Student: The target is a macro domain-containing protein from unclassified Lachnospiraceae: MVFTEVQEDLFQLPEDYYLAQCISSDFAFTSNTSQAFDKKYGTRSELKRRSMAGMSTAGTYPTVIQTDREPGDGQVFNLVTKEHYYGTTSYETLQQCLALMKERVINQRIEKLAMPQIGCDQDQLEWLKVSTLILKTFADVKNLEIMVCLP

The starting design is a 93-residue minibinder: GSKFLDAIQKKFLGPDATLETYLTFKKEVKIELEKLKKALKKVEKKVKKAKEGSEEHKKLELEELFLSYDVEDAEIYIAVIDEQIAIARAAQQ

In silico complex, binder last:
Amino acid sequence: MVFTEVQEDLFQLPEDYYLAQCISSDFAFTSNTSQAFDKKYGTRSELKRRSMAGMSTAGTYPTVIQTDREPGDGQVFNLVTKEHYYGTTSYETLQQCLALMKERVINQRIEKLAMPQIGCDQDQLEWLKVSTLILKTFADVKNLEIMVCLP
Amino acid sequence: GSKFLDAIQKKFLGPDATLETYLTFKKEVKIELEKLKKALKKVEKKVKKAKEGSEEHKKLELEELFLSYDVEDAEIYIAVIDEQIAIARAAQQ
Repeated sequence: MVFTEVQEDLFQLPEDYYLAQCISSDFAFTSNTSQAFDKKYGTRSELKRRSMAGMSTAGTYPTVIQTDREPGDGQVFNLVTKEHYYGTTSYETLQQCLALMKERVINQRIEKLAMPQIGCDQDQLEWLKVSTLILKTFADVKNLEIMVCLP
Repeated sequence: GSKFLDAIQKKFLGPDATLETYLTFKKEVKIELEKLKKALKKVEKKVKKAKEGSEEHKKLELEELFLSYDVEDAEIYIAVIDEQIAIARAAQQ
């Protein structure tokens, strides 16, 4: 696994990148990052539609939900790390979400994964600790590039 | 989230949903959509009048965001209900 931190626009990355973000299970989408995902990809709308049709459970965490970059591609990982937008998450809860994403990355043979500095926006986790969790979680994944897009 | 939309979702996913109940739900959601649009306009005016950077302005911006999402959700409910109406009508043929 290759891990890099770069000054790149997450939303301008080539189409073969899978993207990841953290959200709350209430789908409140109050952070700048989550609002940007919704504006670009309709992420909140997709999650709400699934919930309204009875196809997914709002209120469930920790879990991981895949939504689209382009119709049908499932290239957005939504790490559900807390129930309420105003709540807090822990490093343990984030680790559980990362482990669930890792299983999907292996099973789907994903080669390119990009994310912002997750957990450091509204949750105020320390990036050094979060990046260590990411490195440890994915260390043994072959043919994987992880790109962290810095602000 | 709108308490009205939450109540509709519980009925919509309930065991007794039929074509006639879907048509009723759609009408109710359309009425709520218009109420939400009016509420959103009122909050938008309050945001413009509030002092930028104040705690009142930040509170109003969050209210505006949630109301805009409630409007969007009402539109999504209508689309989901329309799918169920189409399925139910096809099943009657």

Where do they meet?

Tutor: Binder helices 1 and 3 face the target's helical residues Gln35, Asp38, Arg44, Ser45, Lys48, Arg49, Ser51, Met52 and Ala53, and its loop residues Ala28, Phe29, Thr30, Gly54 and Tyr85. Every structure and effect here is computed, not measured.

Student: Binder Gln9, in helix 1, hydrogen-bonds to the target's Ser51 backbone and touches Met52. Is the target predicted to be bound less tightly after Q9L?

Tutor: Yes, less tightly. Leucine reaches target Met55 instead, and its inability to make that hydrogen bond probably explains the loss.

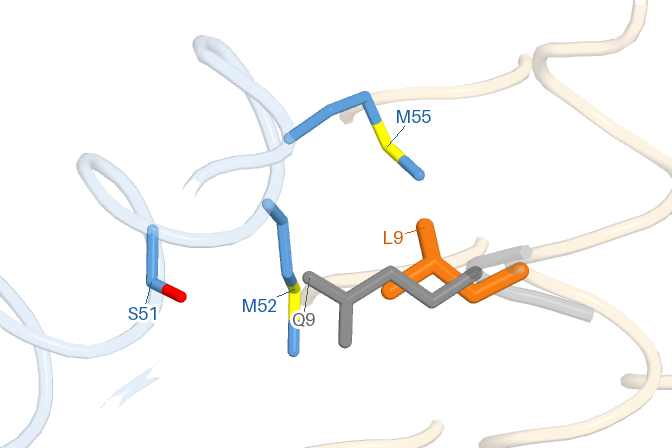
Q9L near target Ser51, Met52 and Met55, with the old side chain gray, the new one orange and target residues blue. Each close-up shows one of several predicted models, with close polar atoms joined by dashes; the text goes by what most predictions agree on, which may be fewer bonds.

Student: Binder Leu65, in helix 3, rests against target Thr30 and Gln35. How does predicted binding shift, if at all, with L65I?

Tutor: Downward. Isoleucine only grazes Gln35. Branching nearer the backbone, it likely fits this spot less well.

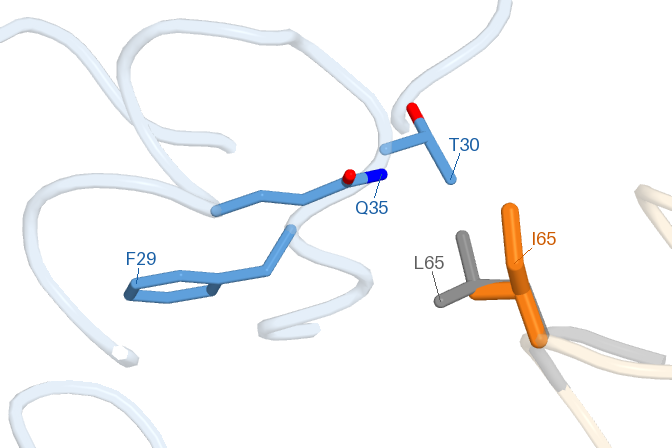
L65I near target Phe29, Thr30 and Gln35.

Student: Next door, binder Phe66 contacts target Ala28, Thr30 and Tyr85. Does F66L raise, lower or preserve predicted binding?

Tutor: It raises it, giving a new lead. Leucine keeps only Tyr85, which binder Leu62 now also touches, while binder Val80 and Glu83 lose target Arg49. These contacts don't clearly explain the gain.

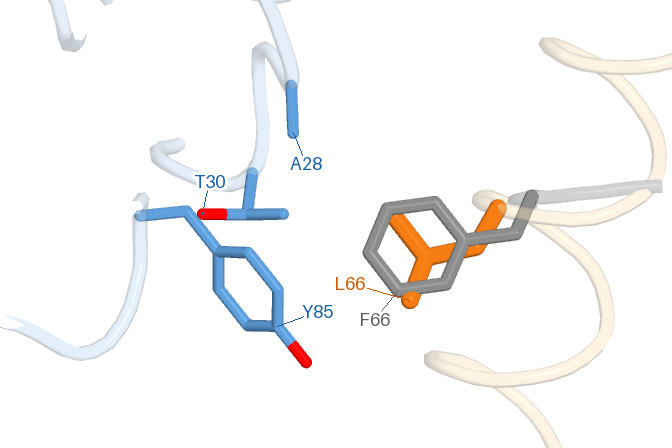
F66L near target Ala28, Thr30 and Tyr85.

Student: In helix 3, Tyr69 touches target Ala28, Phe29 and Arg44 and hydrogen-bonds to Phe29's backbone. Binder Asp73 forms salt bridges with target Arg44 and Lys48, and binder Ile76 lies against target Ser45, Lys48 and Arg49. Is weaker binding expected after Y69R+D73Y+I76L?

Tutor: Yes, far weaker, and the binder's placement becomes too uncertain to read contacts. Adding positive charge and removing negative charge beside Arg44 may be unfavorable, but this variant can't separate the mutations.

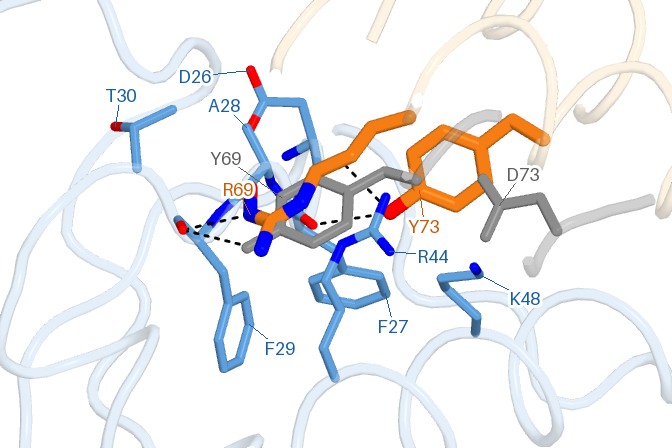
Y69R and D73Y near target Phe29, Arg44, Lys48 and neighboring residues.

Student: How does modelled binding shift with Q9V+L62H+I76E? Binder Gln9 and Ile76 sit as described, and Leu62, in helix 3, touches target Thr30 and Tyr85.

Tutor: Sharply downward. Val9 has no lasting contact, His62 keeps only Thr30, and Glu76 pairs with target Arg49 and touches Met52. The new salt bridge apparently can't offset the losses, though no single mutation can be blamed.

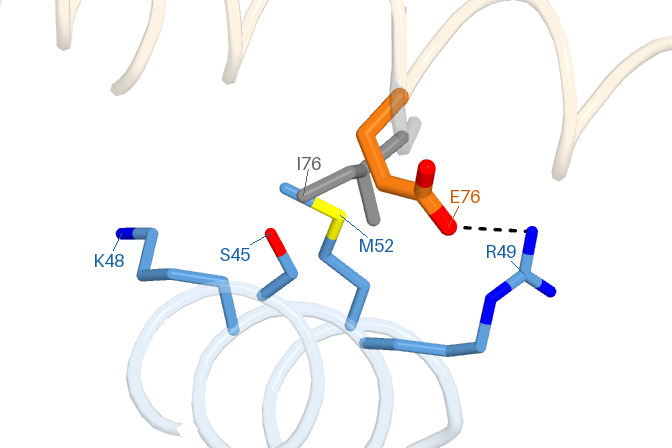
I76E near target Ser45, Lys48, Arg49 and Met52.

Student: Binder Leu13, in helix 1, sits against target Gly54. Does L13F raise, lower or preserve predicted binding?

Tutor: It lowers it. The ring contacts target Met52 and Ala53 instead, and binder Val80 loses Met52 while Asp73 and Ile76 gain it. The extra bulk may disturb the fit there.

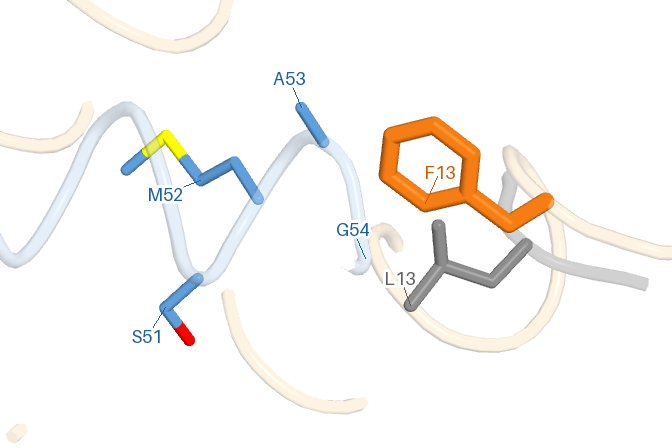
L13F near target Ser51, Met52, Ala53 and Gly54.

Student: Binder Phe12, in helix 1, touches target Met52. In helix 3, Tyr77 touches target Lys48 and Met52, and Leu65 still meets Thr30 and Gln35. Is the predicted grip looser after F12Y+L65N+Y77N?

Tutor: Yes, much looser. Tyr12 has no stable contact, Asn65 hydrogen-bonds to Gln35, and Asn77 keeps Met52. Binder Gln9 and Tyr69 lose their hydrogen bonds to the target backbone. Making three packing residues more polar together probably costs too much.

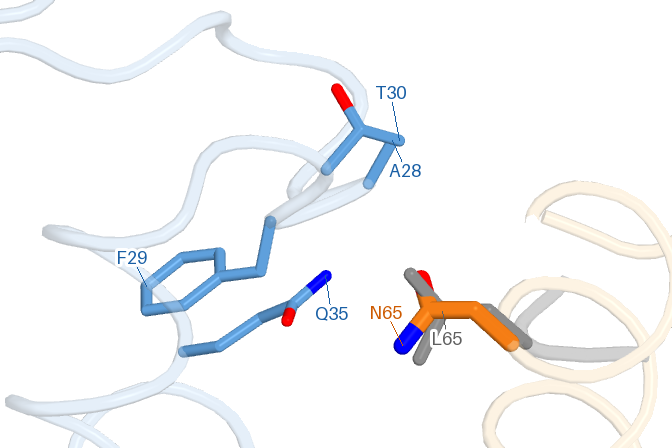
L65N near target Ala28, Phe29, Thr30 and Gln35.

Student: How does predicted binding shift with D73Y alone, at the aspartate pairing with target Arg44 and Lys48?

Tutor: Steeply downward, with no reliable placement of the binder. Tyrosine is bulky and uncharged, so it likely suits those positive side chains poorly. This mutation could by itself account for the earlier triple variant's decline.

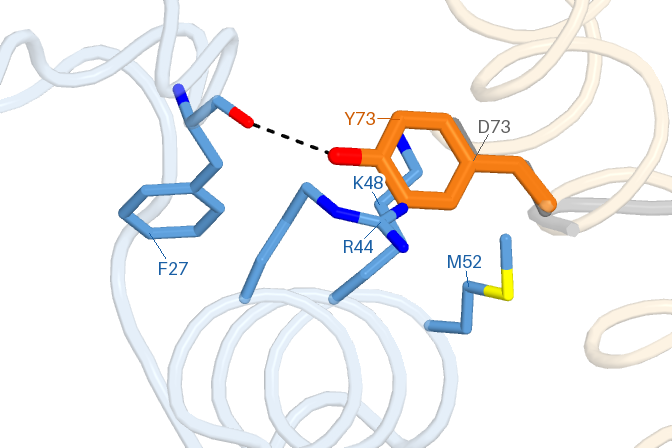
D73Y near target Phe27, Arg44, Lys48 and Met52.

Student: Binder Ala17 is in a loop, with no consistent target contact. Does A17Q raise, lower or preserve computed binding?

Tutor: It raises it, so A17Q joins F66L in the current lead. Glutamine has no consistent contact either, leaving the gain unexplained.

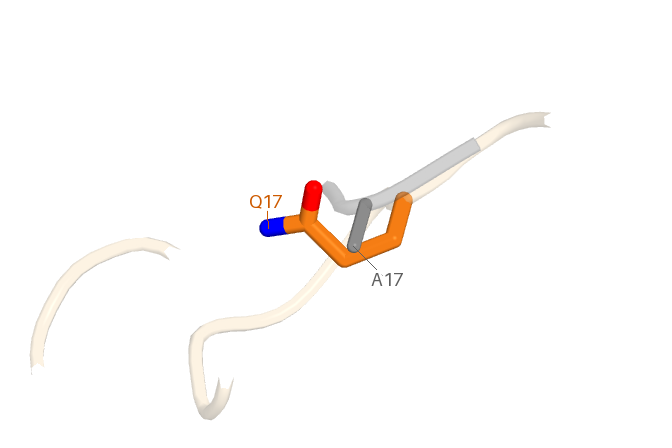
A17Q, with no target residue close enough to draw.

Student: Binder Gln9 hydrogen-bonds to target Ser51, Gln9 and Tyr77 both touch target Met52, and Gln84, in helix 3, has no regular contact. Is the target predicted to be held less tightly after Q9N+Y77M+Q84R?

Tutor: No, more tightly, and all three carry forward. Asn9 hydrogen-bonds to Met52's backbone, Met77 lies against Met52, and Arg84 brushes target Ala53. Binder Asp73 and Ile76 gain Met52 as Phe12 and Ile81 lose it. The fit around that methionine may improve, but the credit is shared.

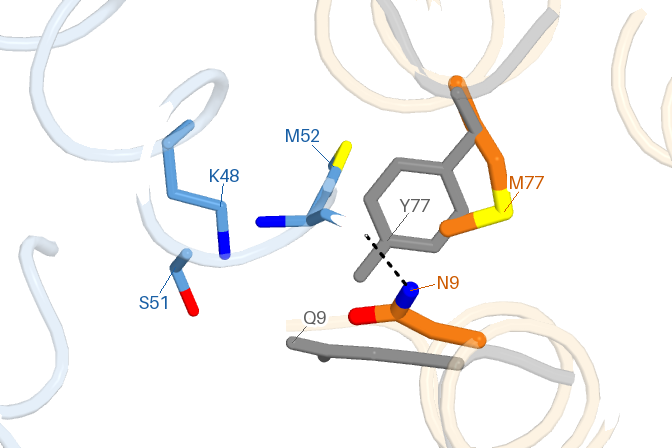
Q9N and Y77M near target Lys48, Ser51 and Met52.

Student: Binder Tyr69 still touches target Ala28, Phe29 and Arg44, with its hydrogen bond to Phe29's backbone. How does predicted binding shift with Y69D?

Tutor: Far downward. Aspartate gains a salt bridge with Arg44 but loses Phe29, and binder Asn9 and Leu13 lose their contacts. Perhaps another negative charge is unwelcome near target Asp38 and binder Glu72 and Asp73.

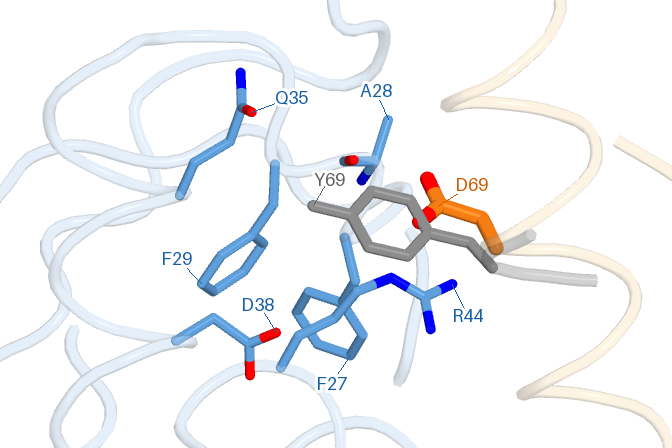
Y69D near target Ala28, Phe29, Asp38 and Arg44.

Student: Binder Ile76 now touches target Ser45, Arg49 and Met52. Does I76T raise, lower or preserve expected binding?

Tutor: It lowers it greatly. Threonine loses Ser45, binder Glu72 loses its salt bridge to target Arg44, and Asn9 loses its hydrogen bond. A smaller, more polar side chain probably fills this space poorly.

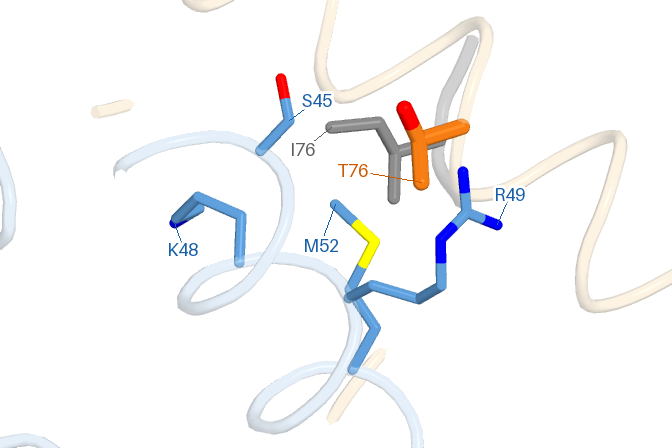
I76T near target Ser45, Lys48, Arg49 and Met52.

Student: Back at binder Tyr69, against target Ala28, Phe29 and Arg44, is predicted binding weaker after Y69N?

Tutor: No, about equal, so the current lead stays. Asparagine hydrogen-bonds to Ala28's backbone and to Arg44. The ring seems dispensable when a neutral group supplies hydrogen bonds, which suggests charge was aspartate's problem.

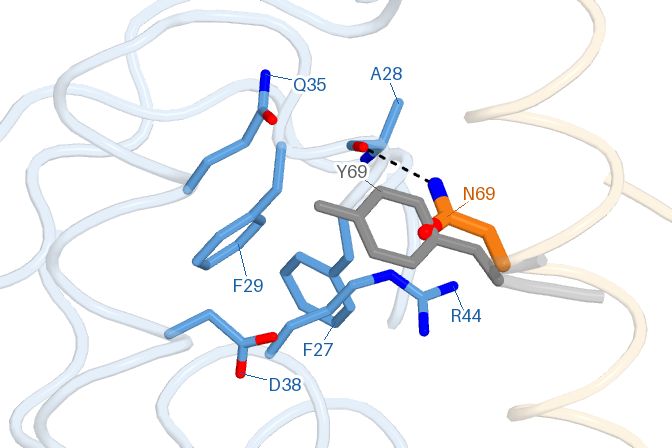
Y69N near target Ala28, Phe29, Asp38 and Arg44.

Student: Binder Val80, in helix 3, nestles against target Met52 and Ala53. How does modelled binding shift with V80D?

Tutor: Strongly downward. Aspartate hardly reaches Met52, and binder Asn9 loses its hydrogen bond. A charge likely suits this nonpolar patch badly.

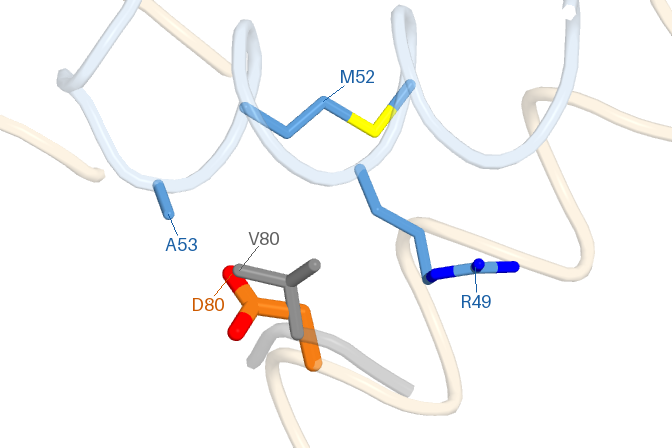
V80D near target Arg49, Met52 and Ala53.

Student: Binder Leu66 now only skims target Ala28, Thr30 and Tyr85. Does L66F raise, lower or preserve predicted binding?

Tutor: It roughly preserves it, and leucine stays. Phenylalanine contacts Thr30 and Tyr85, but binder Leu62 loses both, perhaps an even trade. Leucine's earlier advantage seems to depend on the surrounding sequence.

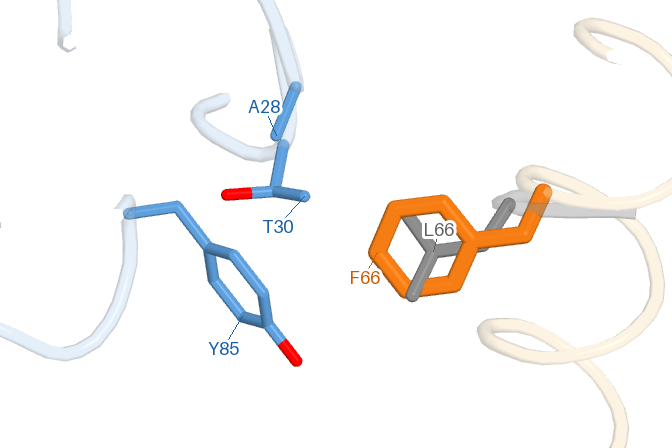
L66F near target Ala28, Thr30 and Tyr85.

Student: Binder Leu65 still rests on target Thr30 and Gln35. Is looser binding predicted after L65F?

Tutor: Yes, looser. The ring adds target Phe29, but binder Tyr69 loses its hydrogen bond there and Leu62 loses Thr30. The bulk probably crowds its neighbors.

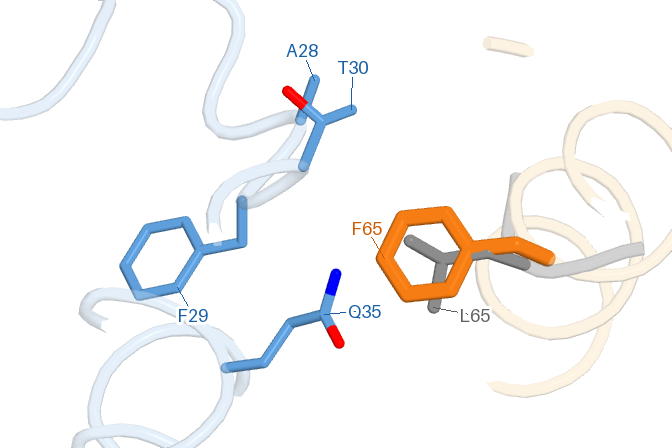
L65F near target Ala28, Phe29, Thr30 and Gln35.

Student: Which design is best overall?

Tutor: The one with Q9N+A17Q+F66L+Y77M+Q84R, which has a confidently modelled interface and is predicted to bind far better than the start: GSKFLDAINKKFLGPDQTLETYLTFKKEVKIELEKLKKALKKVEKKVKKAKEGSEEHKKLELEELLLSYDVEDAEIMIAVIDERIAIARAAQQ

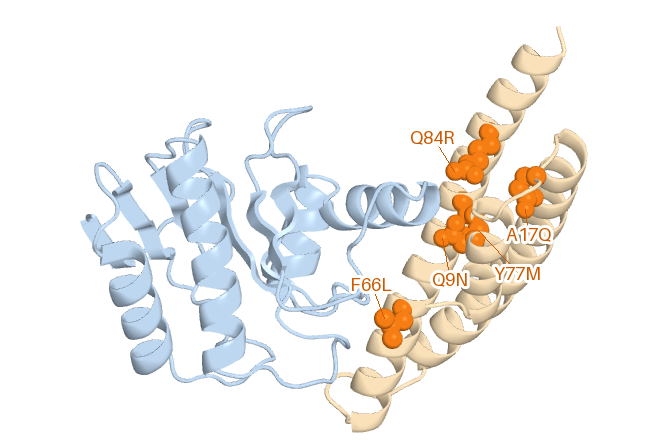
The final complex, with the target pale blue, the binder pale orange and side chains that differ from the start as orange spheres.

Student: What does this target want from a binder?

Tutor: The predictions favor nonpolar side chains around target Met52, Ala53 and Gly54, supplied by binder Leu13, Ile76, Met77 and Val80, with an amide at binder position 9 hydrogen-bonding to the nearby target backbone. They favor binder Asp73 facing target Arg44 and Lys48, and a neutral hydrogen-bonding residue, tyrosine or asparagine, at binder position 69. Against target Thr30 and Gln35, leucine does best of those tried at binder position 65, while 66 accepts leucine or phenylalanine.

They disfavor phenylalanine at binder positions 13 and 65, isoleucine at 65, leucine at 9, tyrosine at 73, threonine at 76, and aspartate at 69 or 80. A new salt bridge is no reason to expect tighter binding if it costs existing packing and backbone hydrogen bonds.